Side-chain swaps in a minibinder against an Hsp90 ATPase activator homologue domain

The target is the Activator of Hsp90 ATPase homologue 1/2-like C-terminal domain-containing protein from Rhodobacterales: MTEPIVKTIVVNAAPQRAFDVFVNRIAKWWPLDGHAVSAAQGQPALAVVIEPRVGGAVYETMFDGTRSDWGEVLVFEENKRLAFSWHPGTNKDRPTRVEVAFESQGDQQTKVTLTHSGWEVWATEASGKRTGYDSGWDHVLGECYARAVMN

The starting design is a minibinder of 69 residues: MRLTLEEAVRRFERLRSELRRFRRKNKNKKKRSKFVEKIIKYYLRKLRKLNPDFDPFEFYALYRILKRQ

Structure prediction before any mutation:
């Protein structure tokens, strides 16, 4: 299966806060001890960074202080839409794409939609990789990010 | 060589059985946790050698399965 993964949540915050928490506070909510290249090596990552501009890097600071790139920012529409290439721990020449859209649902609510696409680059292996992300985004977005926005 | 998540799960079924057996035999919780962690690290190291494009989301899915022993 190579169809995009689509995850939608509603958070009790304006789009400006929902976007700011996603981009600028990612190190505070990303599960550094589980969903990072460092964690695959037995130690939590020290940080995750999204550089807030097109062409900016998305990377972790590993447990030993070295940098591991996860991707590059492709779209940066402040408070509305962010997209980046995605290859953590894998070949940067075969990235997938993650897009996050922030749509106002009223003064105090935002619909946040994460779309993970481009699975075709993995051909016959796409189904296995996709499965880990389906449940992984439920945790990372639906639990970790959502809690950070509301606190 | 590249392993799917499903194939990796099947290949470690023997490891899961050994982890359960070890846990039943060892009453010292701290010693048990250290041994289980050592075995998980060994298994994941072997998987990384066979699949150099080992994504942390795939890693975490396998790690959760192993930790639930």

The site on the target is formed by a loop carrying G34 to A36, the helix after it, a loop from P88 to R94, and the helical stretch from W122 to V140. The binder meets it with its third helix, the preceding loop and its N-terminal end. All structures and effects reported here are a structural model's predictions, plausible but untested by experiment. Each mutant is made from, and compared with, the working design, the best one so far. Swaps always refer to the binder.

(1) The mutant R2T/F57I/F59W alters three contacting residues: R2 forms a salt bridge with target E125, F57 lies against target W30, H35, Y133, G136, W137 and V140, and F59 rests on target A39 and A40. It is predicted to weaken binding and is set aside. No reliable complex emerges, perhaps because a charge pair and a broad aromatic contact are removed together.

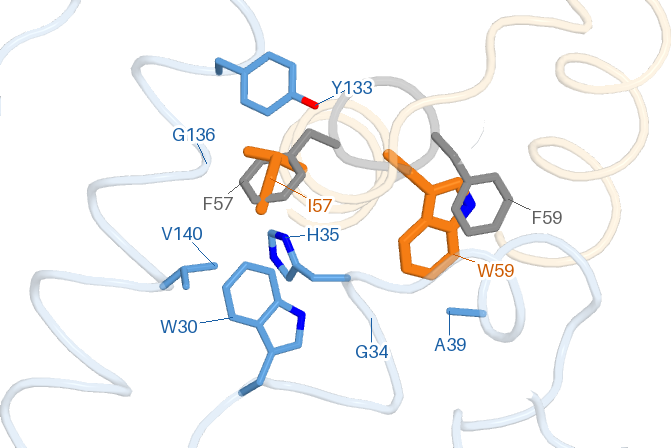
F57I and F59W near target W30, H35, A39 and Y133, with old side chains in gray, new ones in orange and target residues in blue. The close-ups each come from a single predicted structure, whose polar contacts are dashed; the text goes by what most predictions agree on, which may be fewer bonds.

(2) R2K/P56I/F57M changes R2 and F57 again, along with P56, which sits against target A36, V37 and P88. This mutant is a poorer predicted binder, with no dependable placement. Lysine keeps the charge, but flexible methionine and branched isoleucine may be poor substitutes for two rigid rings.

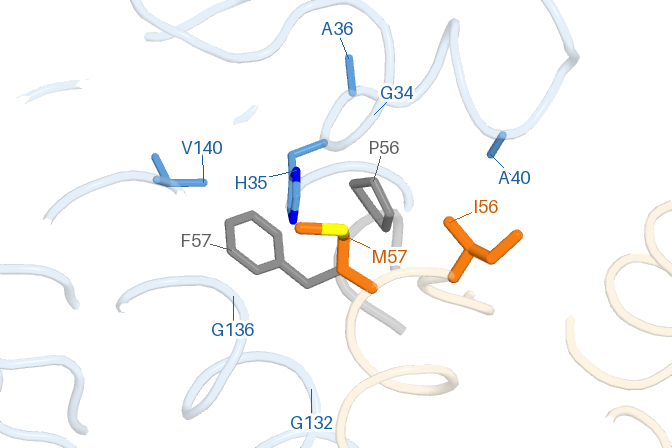
F57M and P56I, superimposed on the earlier pose, near target H35, A36, G136 and V140.

(3) P56V/F57L confines the swaps to the adjacent pair that covers target V37, P88 and the aromatic patch around W137. The predicted effect is negative, and the binding mode is uncertain. Since R2 is intact, hydrophobic character alone appears insufficient at one or both positions.

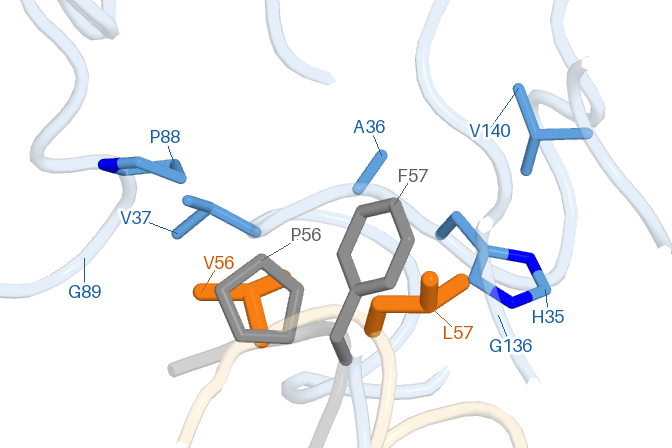
F57L and P56V, overlaid on the earlier pose, near target H35, V37, P88 and V140.

(4) In R2H/E58H/F59L, histidines replace the binder's salt-bridge partners for target E125 and K129, and leucine replaces the ring over target A39 and A40. The mutant is expected to be a weaker binder and cannot be placed reliably. Histidine is mostly neutral, so it probably sustains neither charge pair. The starting sequence remains the working design.

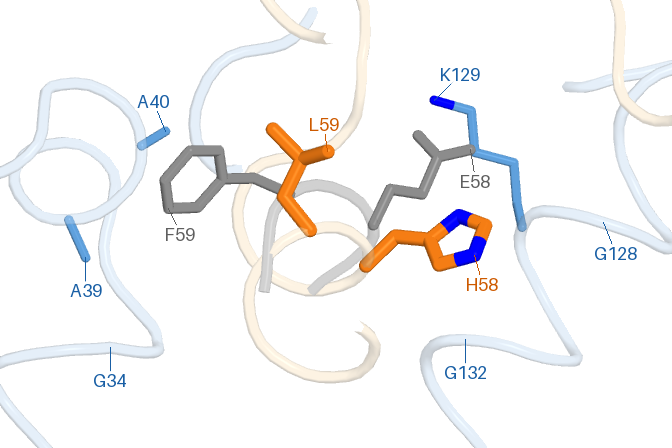
E58H and F59L near target A39, A40 and K129.

(5) R20E/L44F changes residues in the binder's first and second helices, neither in steady contact with the target. It is predicted to strengthen binding and becomes the working design. Binder F44 grazes target A40, while E20 makes no lasting contact. Elsewhere, binder D55 gains target T90 and binder L5 loses target T131. These small shifts do not clearly explain the gain, which cannot be assigned to either swap.

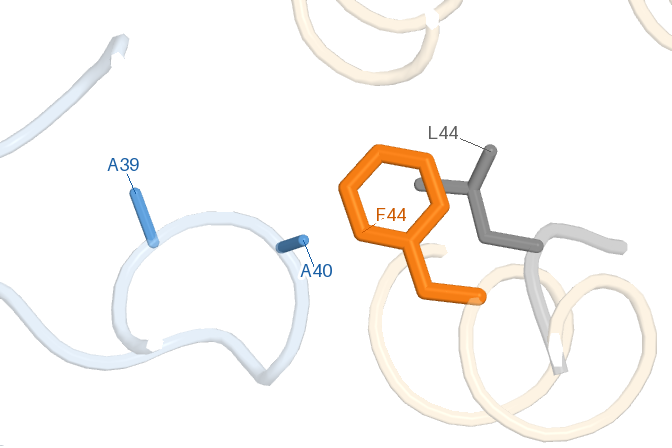
L44F beside target A39 and A40.

(6) L5F/P56L/F59Y enlarges three side chains: L5 now touches target G128, P56 meets target H35 to V37 and P88, and F59 covers target A40. The predicted effect is strongly negative, and no credible complex forms. Leucine may fit the proline's niche badly, although the other swaps could contribute.

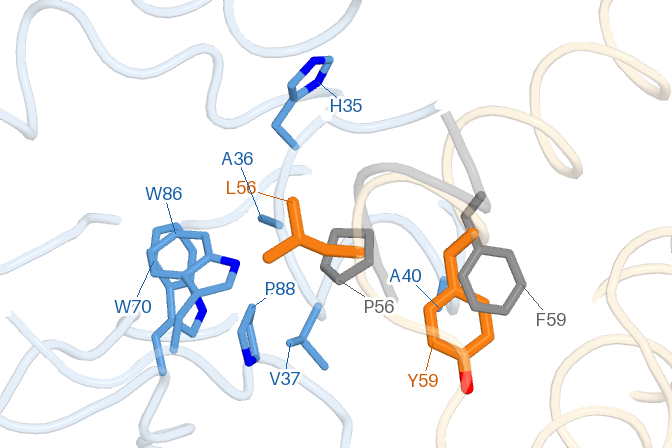
P56L and F59Y near target H35, V37, A40 and P88.

(7) K41E/Y60W/R64K involves binder K41, which brushes target Q41 and G42, Y60, which lies on target G34 and H35, and R64, which has no stable partner. The result is a much poorer predicted binder whose position is unresolved. Y60 has the most substantial contact of the three, so an ill-fitting tryptophan is one possible cause.

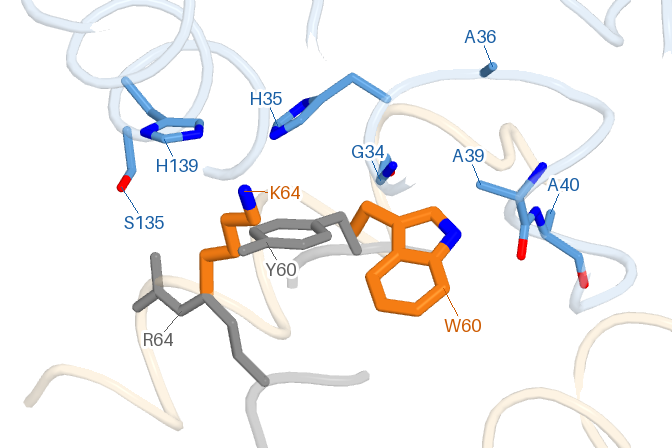
Y60W and R64K near target G34, H35 and S135.

(8) In R48M/F54L/R64T, the outgoing R48 hydrogen-bonds to the backbone of target A40 and leans on target Q41, F54 skims target G89 and K129, and R64 has no steady contact. Binding is predicted to weaken greatly, leaving no trustworthy pose. Methionine cannot supply the hydrogen bond, and F54 might help shape the binder's own loop.

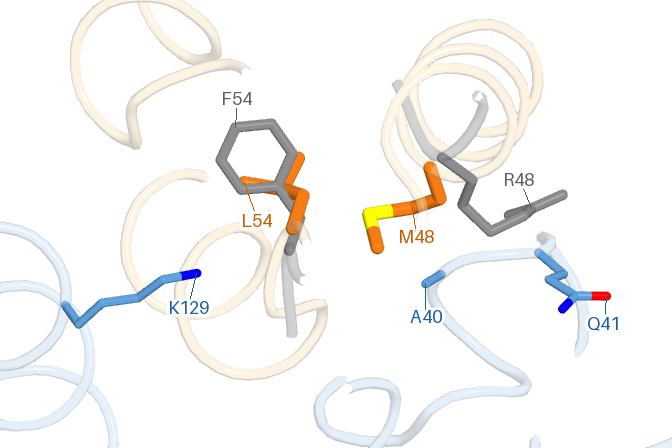
R48M and F54L near target A40, Q41 and K129.

(9) K41F/Y60I/R64A returns to the lysine near target Q41, the tyrosine on target G34 and H35, and the unpartnered arginine. It is expected to be a far weaker binder, again without a settled orientation. As in mutant 7, the flat face of tyrosine may be hard to replace, but the same three positions change in both, so their effects are inseparable.

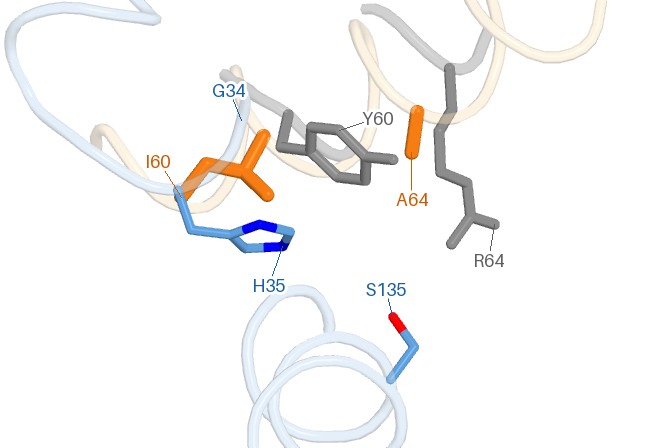
Y60I and R64A, superimposed on the earlier pose, near target G34, H35 and S135.

(10) K41D/E58R reverses two binder charges, one lightly touching target Q41 and G42, the other paired with target K129. The predicted effect is large and negative, and the complex is poorly defined. Arginine would put a positive charge beside the target's lysine, probably exchanging attraction for repulsion.

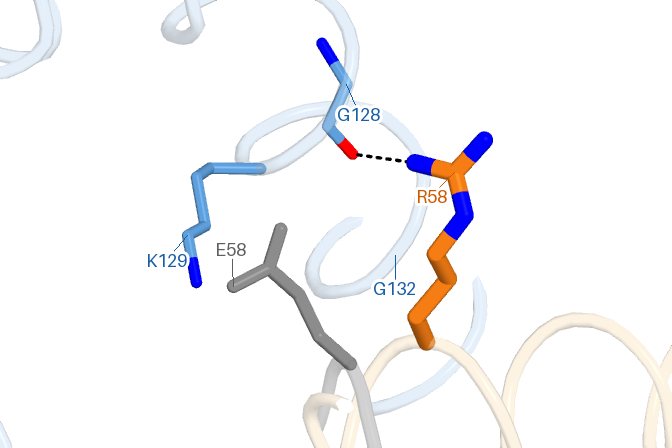
E58R near target G128, K129 and G132.

(11) K41Y/F59H replaces the lysine at the edge of target Q41 and G42 and the phenylalanine on target A40. This is a much poorer predicted binder, with no convincing pose. A polar histidine may suit the alanine's methyl group less well, though K41 could also matter more than its light contact suggests.

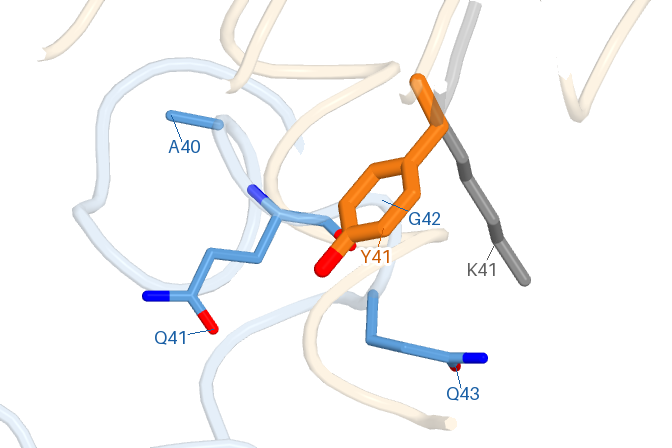
K41Y, overlaid on the earlier pose, near target A40, Q41 and G42.

(12) R2K/F54M/F57L alters R2, paired with target E125 but close to the like-charged target R94, F54, which skims target G89 and K129, and F57 in the aromatic patch. It is predicted to weaken binding sharply and yields no reliable complex. Isoleucine, methionine and leucine at position 57 have all accompanied losses, suggesting a need for the ring. Mutant 5 remains the working design.

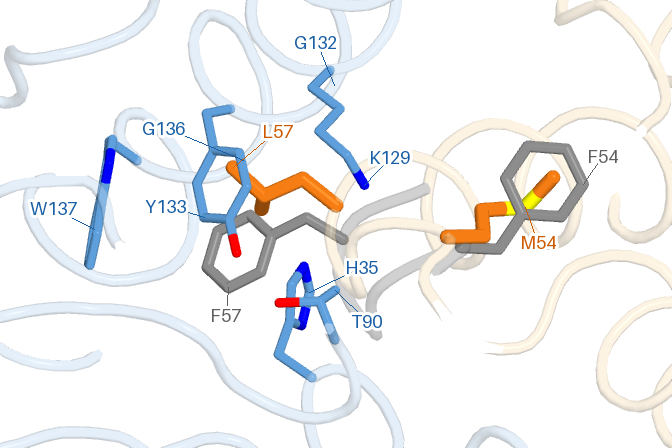
F57L and F54M, superimposed on the earlier pose, near target H35, K129, Y133 and W137.

(13) L5F/R48K/A61Y changes L5 on target G128, R48 at target A40 and Q41, and A61, which has no steady contact. The mutant is expected to be a far stronger binder, and all three swaps enter the working design. Binder F5 covers target G128 and T131, Y61 covers target T131 and G132, and K48 hydrogen-bonds to the backbone of target G89. Glycines leave the helix surface open, which plausibly lets flat rings lie close, though no swap is tested alone. L5F also appears in mutant 6, whose loss may therefore stem from its other swaps.

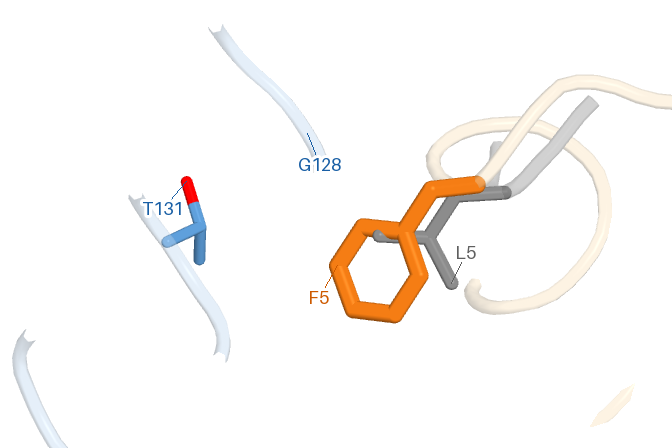
L5F beside target G128 and T131.

(14) In E6P/K41R/F44L, the outgoing E6 grazes target S127 and G128, K41 grazes target Q41, and F44 now rests on target A40. The predicted effect is negative. Binder R41 gains a hydrogen bond to the backbone of target G42, but P6 makes no steady contact, L44 hardly reaches A40, and binder D53 loses its hydrogen bond to the backbone of target N91. Proline may also disturb the first helix.

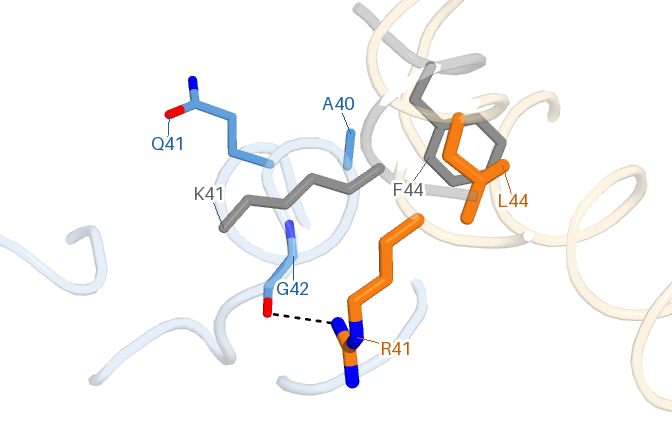
K41R and F44L near target A40, Q41 and G42.

(15) R2Y/S17K replaces the arginine near target E125 and R94, and a first-helix serine without a partner. It is a poorer predicted binder. Binder Y2 touches and hydrogen-bonds to E125, while K17 finds no contact. The hydrogen bonds from binder N51 to target E125 and binder D53 to target N91 disappear. A neutral hydroxyl seems not to replace the salt bridge, even with the like charge near R94 removed.

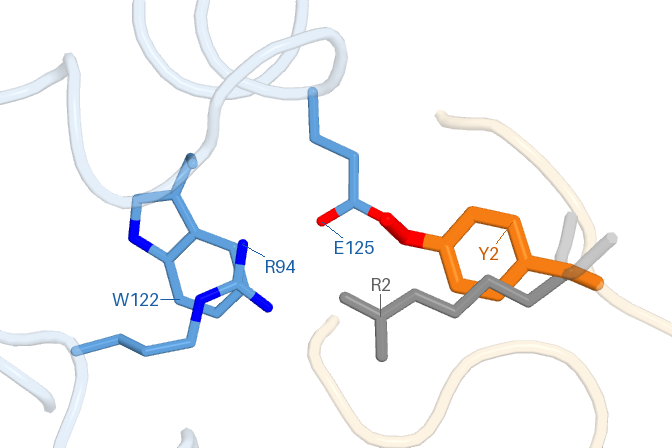
R2Y near target R94, W122 and E125.

(16) R2Y/L50I combines the same swap at target E125 with one at L50, a second-helix residue without steady target contact. Binding is predicted to weaken markedly. Y2 again bonds to E125, I50 has no partner, and the N51 and D53 bonds vanish, as does binder F44's contact with target A40. The branched isoleucine may shift the second helix.

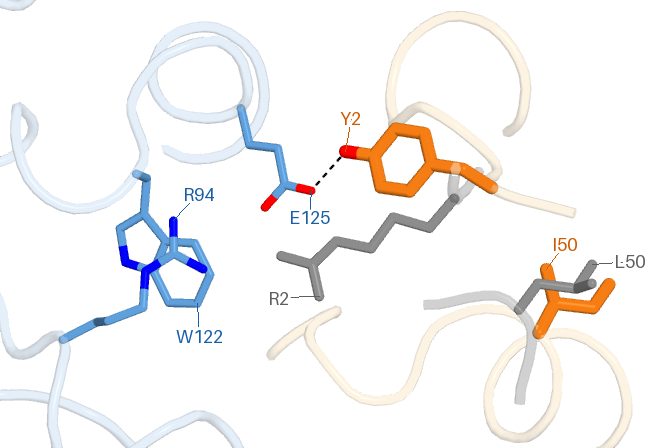
R2Y, from the R2Y/L50I mutant, near target R94, W122 and E125.

(17) R2Y/F54M pairs the swap of E125's arginine partner with one at F54, which brushes target G89, T90 and K129. The mutant is expected to be a much weaker binder. M54 keeps those light contacts, but Y2 scarcely reaches E125, and the same N51 and D53 bonds are lost. Their loss in every R2Y mutant suggests that arginine helps organize this polar cluster.

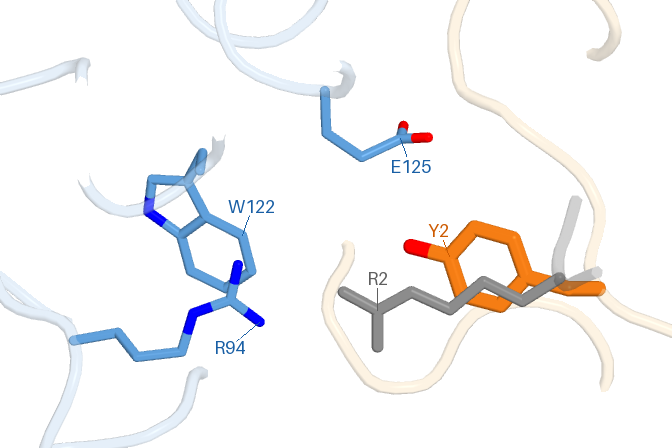
R2Y beside target E125, with R94 and W122 also drawn.

(18) K41R/P56V/F59W changes the residues at target Q41, the niche between target H35 and P88, and target A40, respectively. The predicted effect is negative. The new residues keep these partners, and V56, whose backbone can donate a hydrogen bond as proline's cannot, forms one with P88. Binder F57 gains target G132, and binder D53 trades its bond to target N91 for one to target T90, but binder D55 loses its salt bridge with target K129. The loop's rearrangement apparently outweighs the additions.

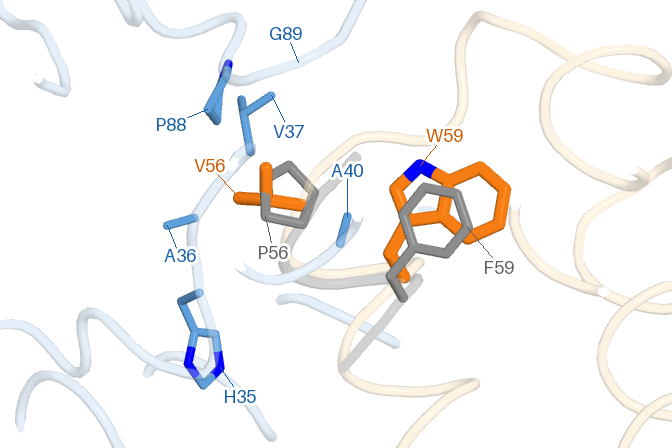
P56V and F59W near target H35, V37, A40 and P88.

(19) R2L/N51H replaces the salt-bridge and hydrogen-bond partners of target E125. It is a far poorer predicted binder. Neither new residue holds a contact, and binder F44, K48 and D53 lose their links to target A40, G89 and N91. Leaving the glutamate unpaired probably loosens the surrounding interface.

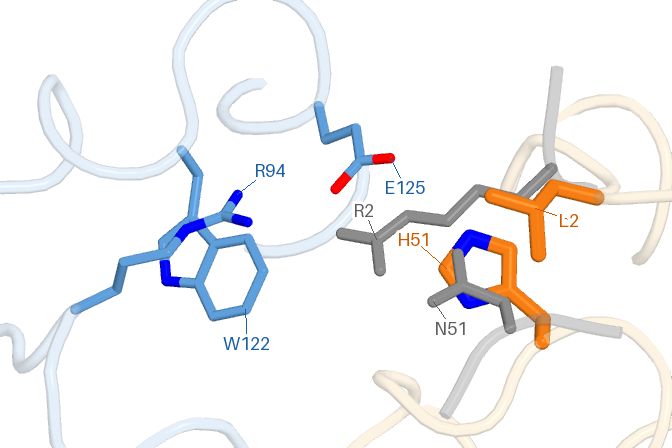
R2L and N51H near target R94, W122 and E125.

The best design overall is mutant 13, which carries L5F/R20E/L44F/R48K/A61Y. It has a confidently modelled interface and is expected to be a far stronger binder than the start.

Its sequence is: MRLTFEEAVRRFERLRSELERFRRKNKNKKKRSKFVEKIIKYYFRKLKKLNPDFDPFEFYYLYRILKRQ

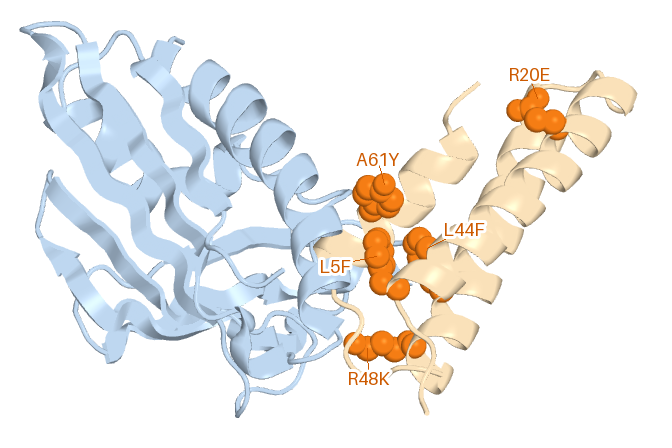
The final complex, with the target in pale blue, the binder in pale orange and side chains differing from the start as orange spheres.

The predictions favor a binder that lays rings along this target, with the caveat that no swap is examined alone. The core is binder F57 in the patch around target W30, Y133 and W137, flanked by a compact P56 at target V37 and P88, F59 on target A40, and Y60 on target G34 and H35. Aromatic residues at binder positions 5 and 61 suit the open surface of target G128, T131 and G132, and F44 adds contact with target A40.

Around this core, the predictions favor complementary polar groups: binder R2 and N51 for target E125, acidic D55 and E58 for target K129, and K48 and D53 for the backbone at target G89 and N91. They disfavor aliphatic replacements for F57, loss of P56, removal of the charge at position 2, and a positive residue facing K129. Swaps at lightly contacting binder K41 and F54 also call for caution, since every mutant containing one is a poorer predicted binder.